Substitutions in a minibinder against an AraC-family regulator

The target is an AraC-family transcriptional regulator from Caulobacter segnis.

Target sequence: MSFAAPRAAQPIVGPSAIVHPGRQPSERSPGHLHDRRPEGLLPWQVSRVRAYIDAGLQGRVSLSVAAGHARLSSGYFSRCFRRFFGVTFSRYVARRRVERAQGLMLEDGRKLCQIALACGFADQAHFTRTFGSLTGCSPARWRRRTLSDRPAARISMDVCAGEAASWKP

Starting binder: SLAERLFRERPDSVRAAVREAVYLGEPWLWFELGGRFSPPIRLSPEQVAELARIYREKGADAAIERAKEYIREALEAAQ

Modelled complex:
Amino acid sequence: MSFAAPRAAQPIVGPSAIVHPGRQPSERSPGHLHDRRPEGLLPWQVSRVRAYIDAGLQGRVSLSVAAGHARLSSGYFSRCFRRFFGVTFSRYVARRRVERAQGLMLEDGRKLCQIALACGFADQAHFTRTFGSLTGCSPARWRRRTLSDRPAARISMDVCAGEAASWKP
Amino acid sequence: SLAERLFRERPDSVRAAVREAVYLGEPWLWFELGGRFSPPIRLSPEQVAELARIYREKGADAAIERAKEYIREALEAAQ
């Protein structure tokens, strides 16, 4: 049970977790030409929004509340979010829920219906559809292949990666 | 190859995935191709740190080029 939280539960602790302390760009950053422009969201905005999303996955996650954490209007935030993450807010939240579910599947033999509810899916059918849409295979098949295939642990590939050659529409 | 198709058809998705991993220190690279996310690729902590260092020192394009090597390896191993 102790590993369910490590990947999702550790919120980004400010900019020091990603953008590093050495020569802080905000103070004097002549050597960071490639990093001078915000890529849709500033590092502190990314950190706060991600922490909000991850803390709320088991329940409701609202675009307007997330926008508040970034101190942006909802419309502007939606565009900035898409610029930074490359997907809509709702698709990103679904992805985070699937990622949390994958972590839980590896930690113990909890039933898939329990995992679905713990990750904010309405029921197991909703979880299965979303998981399949996002990963290309069912949660049951993914868990079975991933737990039995130790080589995949190093590159952590979806068990449907070999079938991913056929995951074109 | 699937990797080369991804790089050719969705360079924006590859860039966004690398940026997210670097900004958040997270080990997962998720790509969008054909309206679906590709199978996620998990990086080691050392690989994430390397990409973050390259991103910081040489910019996003350099980090993306390095990440493509990891992506090719992962997708070829899955075949």

Every structure and binding outcome here is computed, not measured.

1. Q: Is Phe37→Tyr/Ala74→Arg bad news for binding? A: Yes, predicted binding suffers, so the starting design remains the parent, the best design so far. Binder loop residue Phe37 packs against target Val87, Arg95 and Leu134; tyrosine loses Arg95. In helix 4, Arg74 gives up alanine's contact with target Ile155. The added hydroxyl may suit this greasy patch poorly, but neither substitution is tested alone.

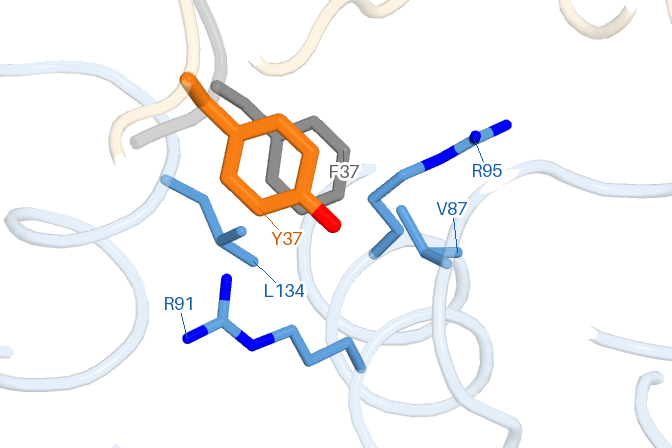
Phe37→Tyr, old side chain gray and new orange, with target Val87, Arg91, Arg95 and Leu134 in blue. Dashes in these pictures mark polar contacts in a single prediction; the description keeps to bonds found in a majority of the models.

2. Q: Would Arg5→Ile/Ala74→Lys disrupt binding? A: No, it enhances predicted binding, and this candidate becomes the parent. Binder Arg5, in helix 1, grazes target Lys168, and Ala74 meets target Ile155; neither replacement makes a lasting contact. The binder shifts, its Tyr23 gaining a hydrogen bond to target Glu39 while its Ser38 and Pro39 leave target Trp167. These contacts do not clearly explain the gain.

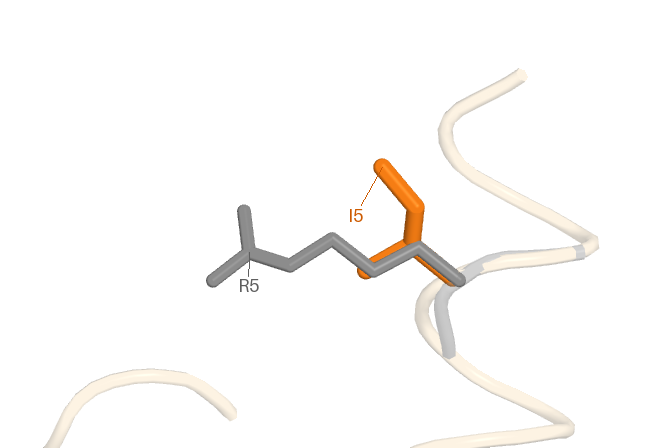
Arg5→Ile, with the old binder superimposed on the new pose and no target residue near enough to draw.

3. Q: How does Ala16→Met/Pro45→Ile look for binding? A: Very poor; modelled binding deteriorates sharply. Binder Ala16, in helix 2, rests against target Phe85, whereas methionine meets target Gly86 in a shifted pose. Position 45, in helix 3, has no stable contact either way. A long side chain may not fit at 16, though losing the proline could also matter.

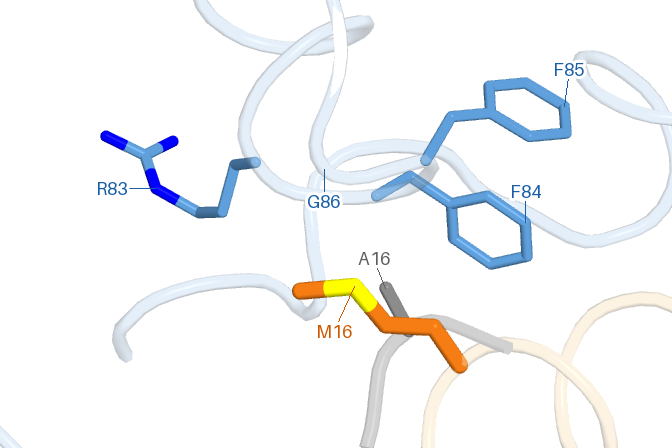
Ala16→Met beside target Arg83, Phe84, Phe85 and Gly86.

4. Q: How does binding shift, if at all, with Arg15→Leu/Glu26→Asp? A: The prediction hardly shifts, and the parent stays. Binder loop residue Glu26 forms salt bridges with target Arg50 and Arg96; the shorter aspartate keeps only Arg50. Binder position 15 has no steady partner before or after, and Tyr23 loses its bond to target Glu39. That bond and the Arg96 bridge both seem dispensable.

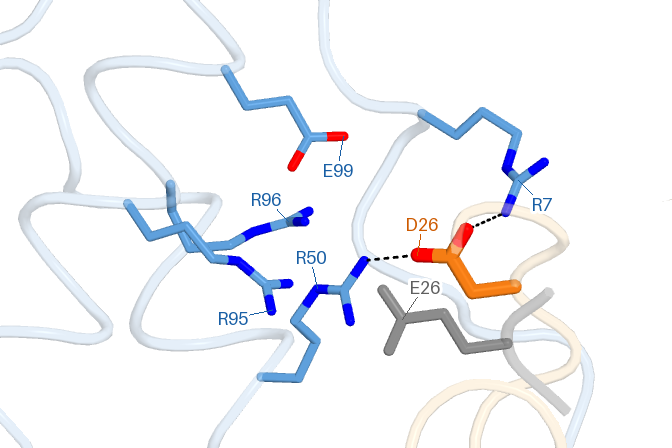
Glu26→Asp with target Arg50, Arg95, Arg96 and Glu99.

5. Q: Is Leu24→Gln/Ala52→Thr an upgrade? A: No, a severe predicted downgrade. Binder Leu24, in helix 2, packs against target Val46 and Arg50, while Ala52, in helix 3, makes no steady contact. The candidate cannot be placed reliably, so its contacts are unknown. A polar amide plausibly makes a poor replacement for leucine against valine and the hydrocarbon stem of arginine.

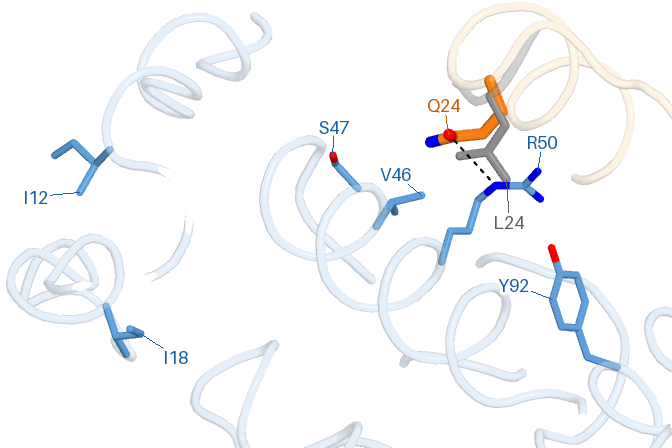
Leu24→Gln near target Val46, Ser47, Arg50 and Tyr92.

6. Q: Is Glu26→Lys/Tyr55→Phe bad news for binding? A: Yes, predicted binding suffers greatly. Lys26 trades the salt bridges for a positive charge beside target Arg50. Phe55, in helix 3, lacks the hydroxyl that bonds to target Glu39, and binder Tyr23 loses its bond there too. New contacts, including a bridge from binder Arg19 to Glu39, do not compensate. Charge repulsion is a likely contributor.

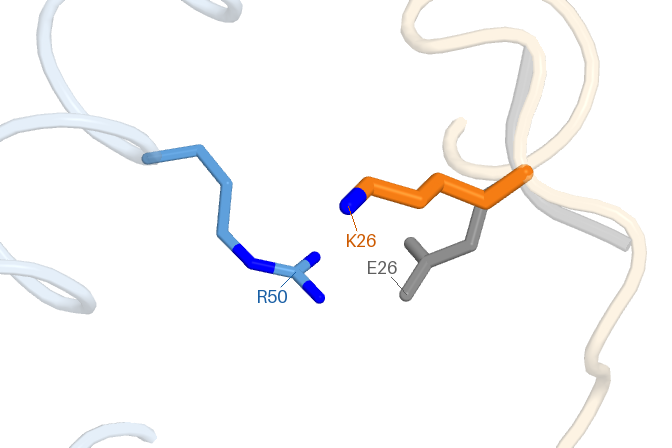
Glu26→Lys beside target Arg50, with the old binder superimposed on the new pose.

7. Q: Would Leu24→Phe/Arg56→Asn disrupt binding? A: Yes, modelled binding weakens. Phe24 still touches target Val46 and Arg50. In helix 3, where Arg56 only brushes target Val19, asparagine packs against target Ile18 and Val19 and bonds to the Ile18 backbone. The contacts leave the loss unexplained; perhaps the rigid ring fits less well than leucine.

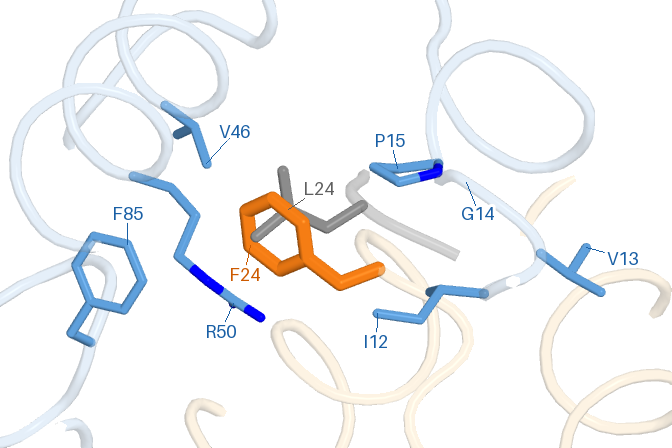
Leu24→Phe among target Ile12, Val46, Arg50 and Phe85.

8. Q: How does Leu24→Pro/Tyr55→Phe look for binding? A: Very poor; predicted binding falls steeply, and no dependable pose emerges. Proline may distort helix 2 as well as remove leucine's packing against target Val46 and Arg50. Phe55 also cannot keep the hydrogen bond to target Glu39, so the blame may be shared.

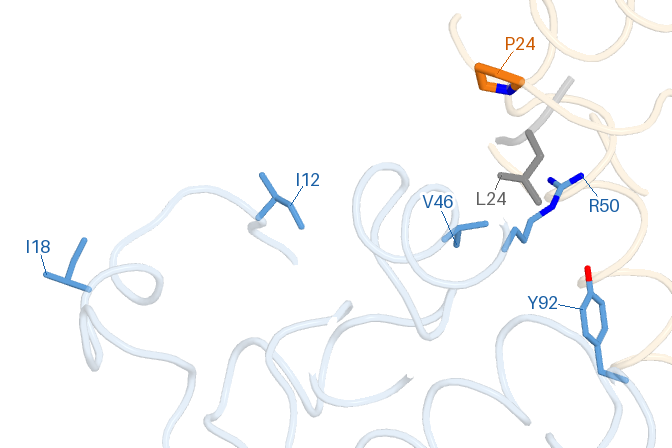
Leu24→Pro near target Val46, Arg50 and Tyr92.

9. Q: Which way, if any, does binding move with Leu24→Tyr/Phe37→Tyr? A: Far downward in the prediction, with no trustworthy placement. In the parent, Leu24 meets target Val46 and Arg50, while Phe37 lies against target Val87, Arg95 and Leu134 and shares a backbone hydrogen bond with Leu134. Both sites may resist a larger, more polar side chain, which agrees with candidates 1 and 7.

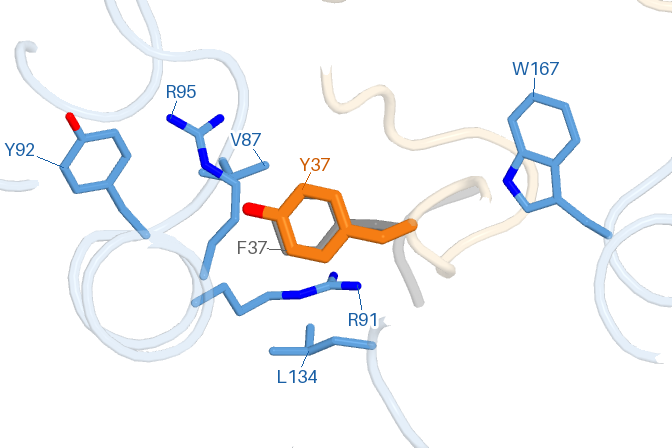
Phe37→Tyr with target Val87, Arg91, Tyr92, Arg95 and Leu134.

10. Q: Is Arg19→Gln/Glu32→Asp an upgrade? A: Yes, a predicted upgrade, and the new parent. In helix 2, Gln19 keeps arginine's packing against target Glu39 and Phe84 and its bond to the Phe84 backbone, but swaps the target Arg83 backbone for that of Glu39. In the loop, Asp32 retains the bridge to target Arg91 and adds contact with target Val87, suggesting a snugger fit. Binder Arg15 now reaches target Glu39 and Arg83, and binder Leu24 reaches target Phe85, while binder Tyr23 and Tyr55 lose their bonds to Glu39. Neither substitution can take sole credit.

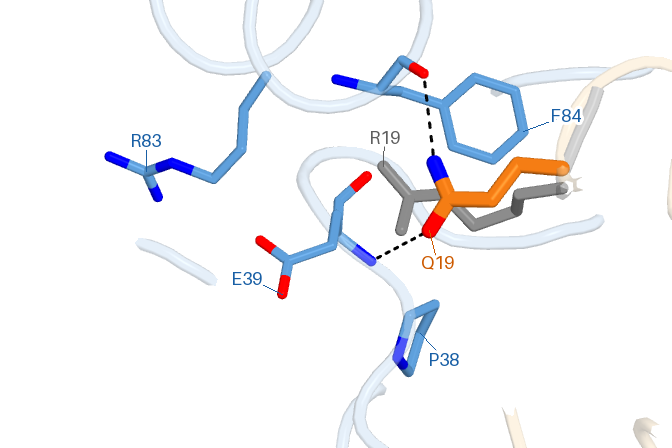
Arg19→Gln beside target Pro38, Glu39, Arg83 and Phe84.

11. Q: Is Gly35→Glu/Phe37→Glu bad news for binding? A: Yes, expected binding suffers badly, and the pose becomes uncertain. Binder Gly35 only skims target Arg91 and Ser133, but Phe37 nestles among target Val87, Arg91, Arg95 and Leu134. Despite its arginines, this patch appears to want a nonpolar surface more than a charge. Replacing glycine may also strain the loop.

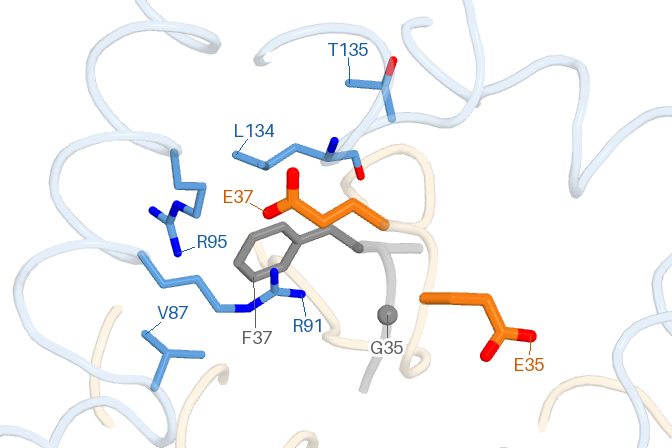
Gly35→Glu/Phe37→Glu, overlaid on the parent's pose, with target Val87, Arg91, Arg95 and Leu134.

12. Q: Would Glu9→Trp/Ala16→Val disrupt binding? A: Yes, predicted binding is heavily disrupted. Position 9, in helix 1, holds no steady contact either way. Val16 keeps target Phe85 and adds Gly86, but the binder shifts and its Arg15 leaves target Glu39 and Arg83. As with methionine, extra bulk at 16 may displace helix 2, though the tryptophan could contribute.

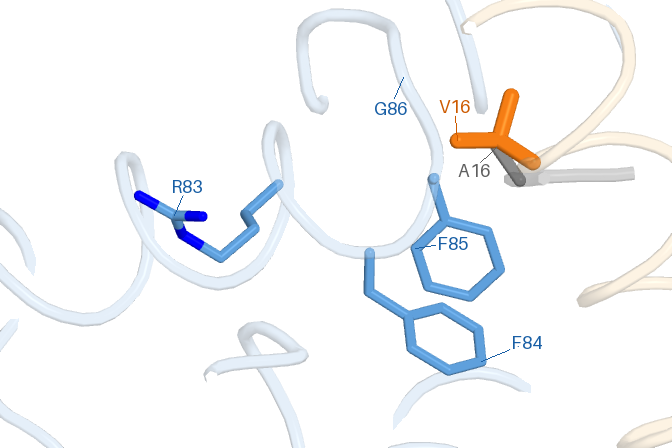
Ala16→Val beside target Arg83, Phe84, Phe85 and Gly86.

13. Q: How does Leu24→Gln/Arg36→Tyr look for binding? A: Very poor; computed binding deteriorates greatly, leaving no credible pose. In the parent, Leu24 contacts target Val46, Arg50 and Phe85, and loop residue Arg36 lies against target Leu134 and Gly136. Gln24 has now fared badly with two different companions, which points toward lost hydrophobic packing without clearing Tyr36.

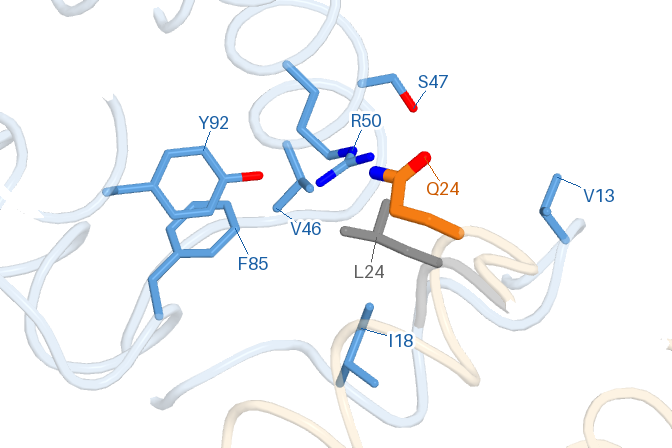
Leu24→Gln among target Val46, Arg50, Phe85 and Tyr92.

14. Q: How does binding shift, if at all, with Gln19→Arg/Val22→Ile? A: Predicted binding shifts upward, making this the parent. Restored Arg19 forms a salt bridge with target Glu39, which neutral glutamine cannot, and bonds to the backbones of target Arg83 and Phe84. Ile22, in helix 2, has no steady contact, just like valine. Binder Tyr23 regains target Val46, while the contacts that binder Arg15 and Leu24 gained in candidate 10 disappear. The charge pair may help, but so may Ile22, indirectly.

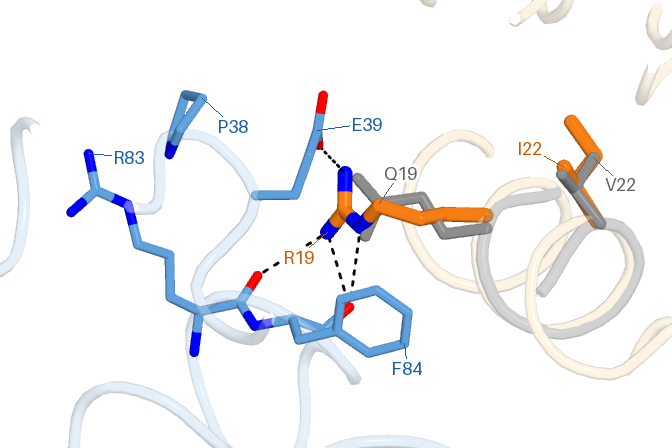
Gln19→Arg/Val22→Ile with target Pro38, Glu39, Arg83 and Phe84.

15. Q: Is Ala16→Glu/Arg19→Glu an upgrade? A: No, a large predicted downgrade, without a reliable pose. Glu19 would face target Glu39 with a like charge and could not donate arginine's hydrogen bonds to the target backbone. Glu16 would press a larger, charged group against target Phe85. Either could account for the loss.

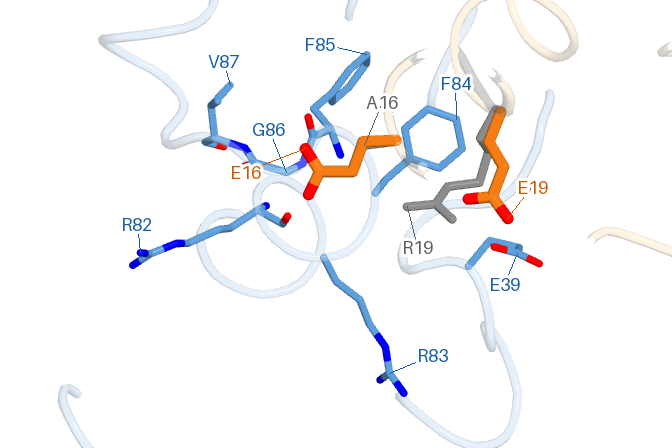
Ala16→Glu/Arg19→Glu, overlaid on the parent's pose, with target Glu39, Arg83, Phe84 and Phe85.

The best design is candidate 14, carrying Arg5→Ile/Val22→Ile/Glu32→Asp/Ala74→Lys. It is predicted to bind far better than the start, with a confidently modelled interface.

Final sequence: SLAEILFRERPDSVRAAVREAIYLGEPWLWFDLGGRFSPPIRLSPEQVAELARIYREKGADAAIERAKEYIREKLEAAQ

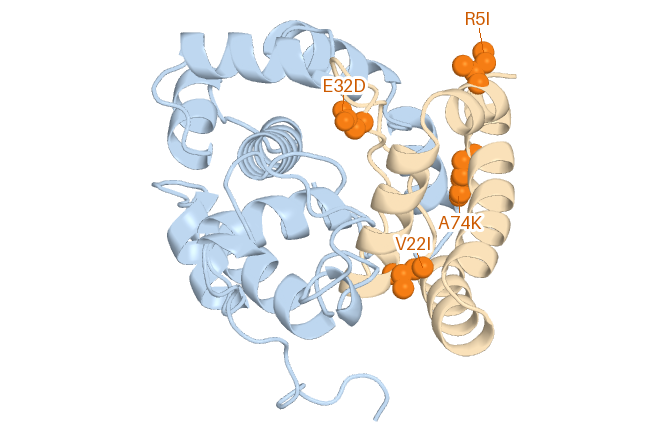
The final complex, target pale blue and binder pale orange, with side chains that differ from the start as orange spheres.

On binder helix 2, the predictions favor a small Ala16 against target Phe85, a hydrogen-bond donor such as Arg19 beside target Glu39 and Phe84, and an aliphatic Leu24 against target Val46 and Arg50. Binder Glu20 bridges target Arg50 and Arg95, and binder Tyr23 covers target Pro43, Val46 and Phe84, though neither is varied.

In the binder's loop, they favor acids at 26 and 32, facing target Arg50 and Arg91 respectively, and a nonpolar Phe37 against target Arg95 and Leu134. Binder Trp30, also unvaried, contacts target Arg95 and Glu99.

They disfavor bulk at binder position 16, an acid at 19, glutamine, proline or aromatics at 24, a positive charge at 26, and polar groups at 37. Because the substitutions come in pairs, each preference remains an inference.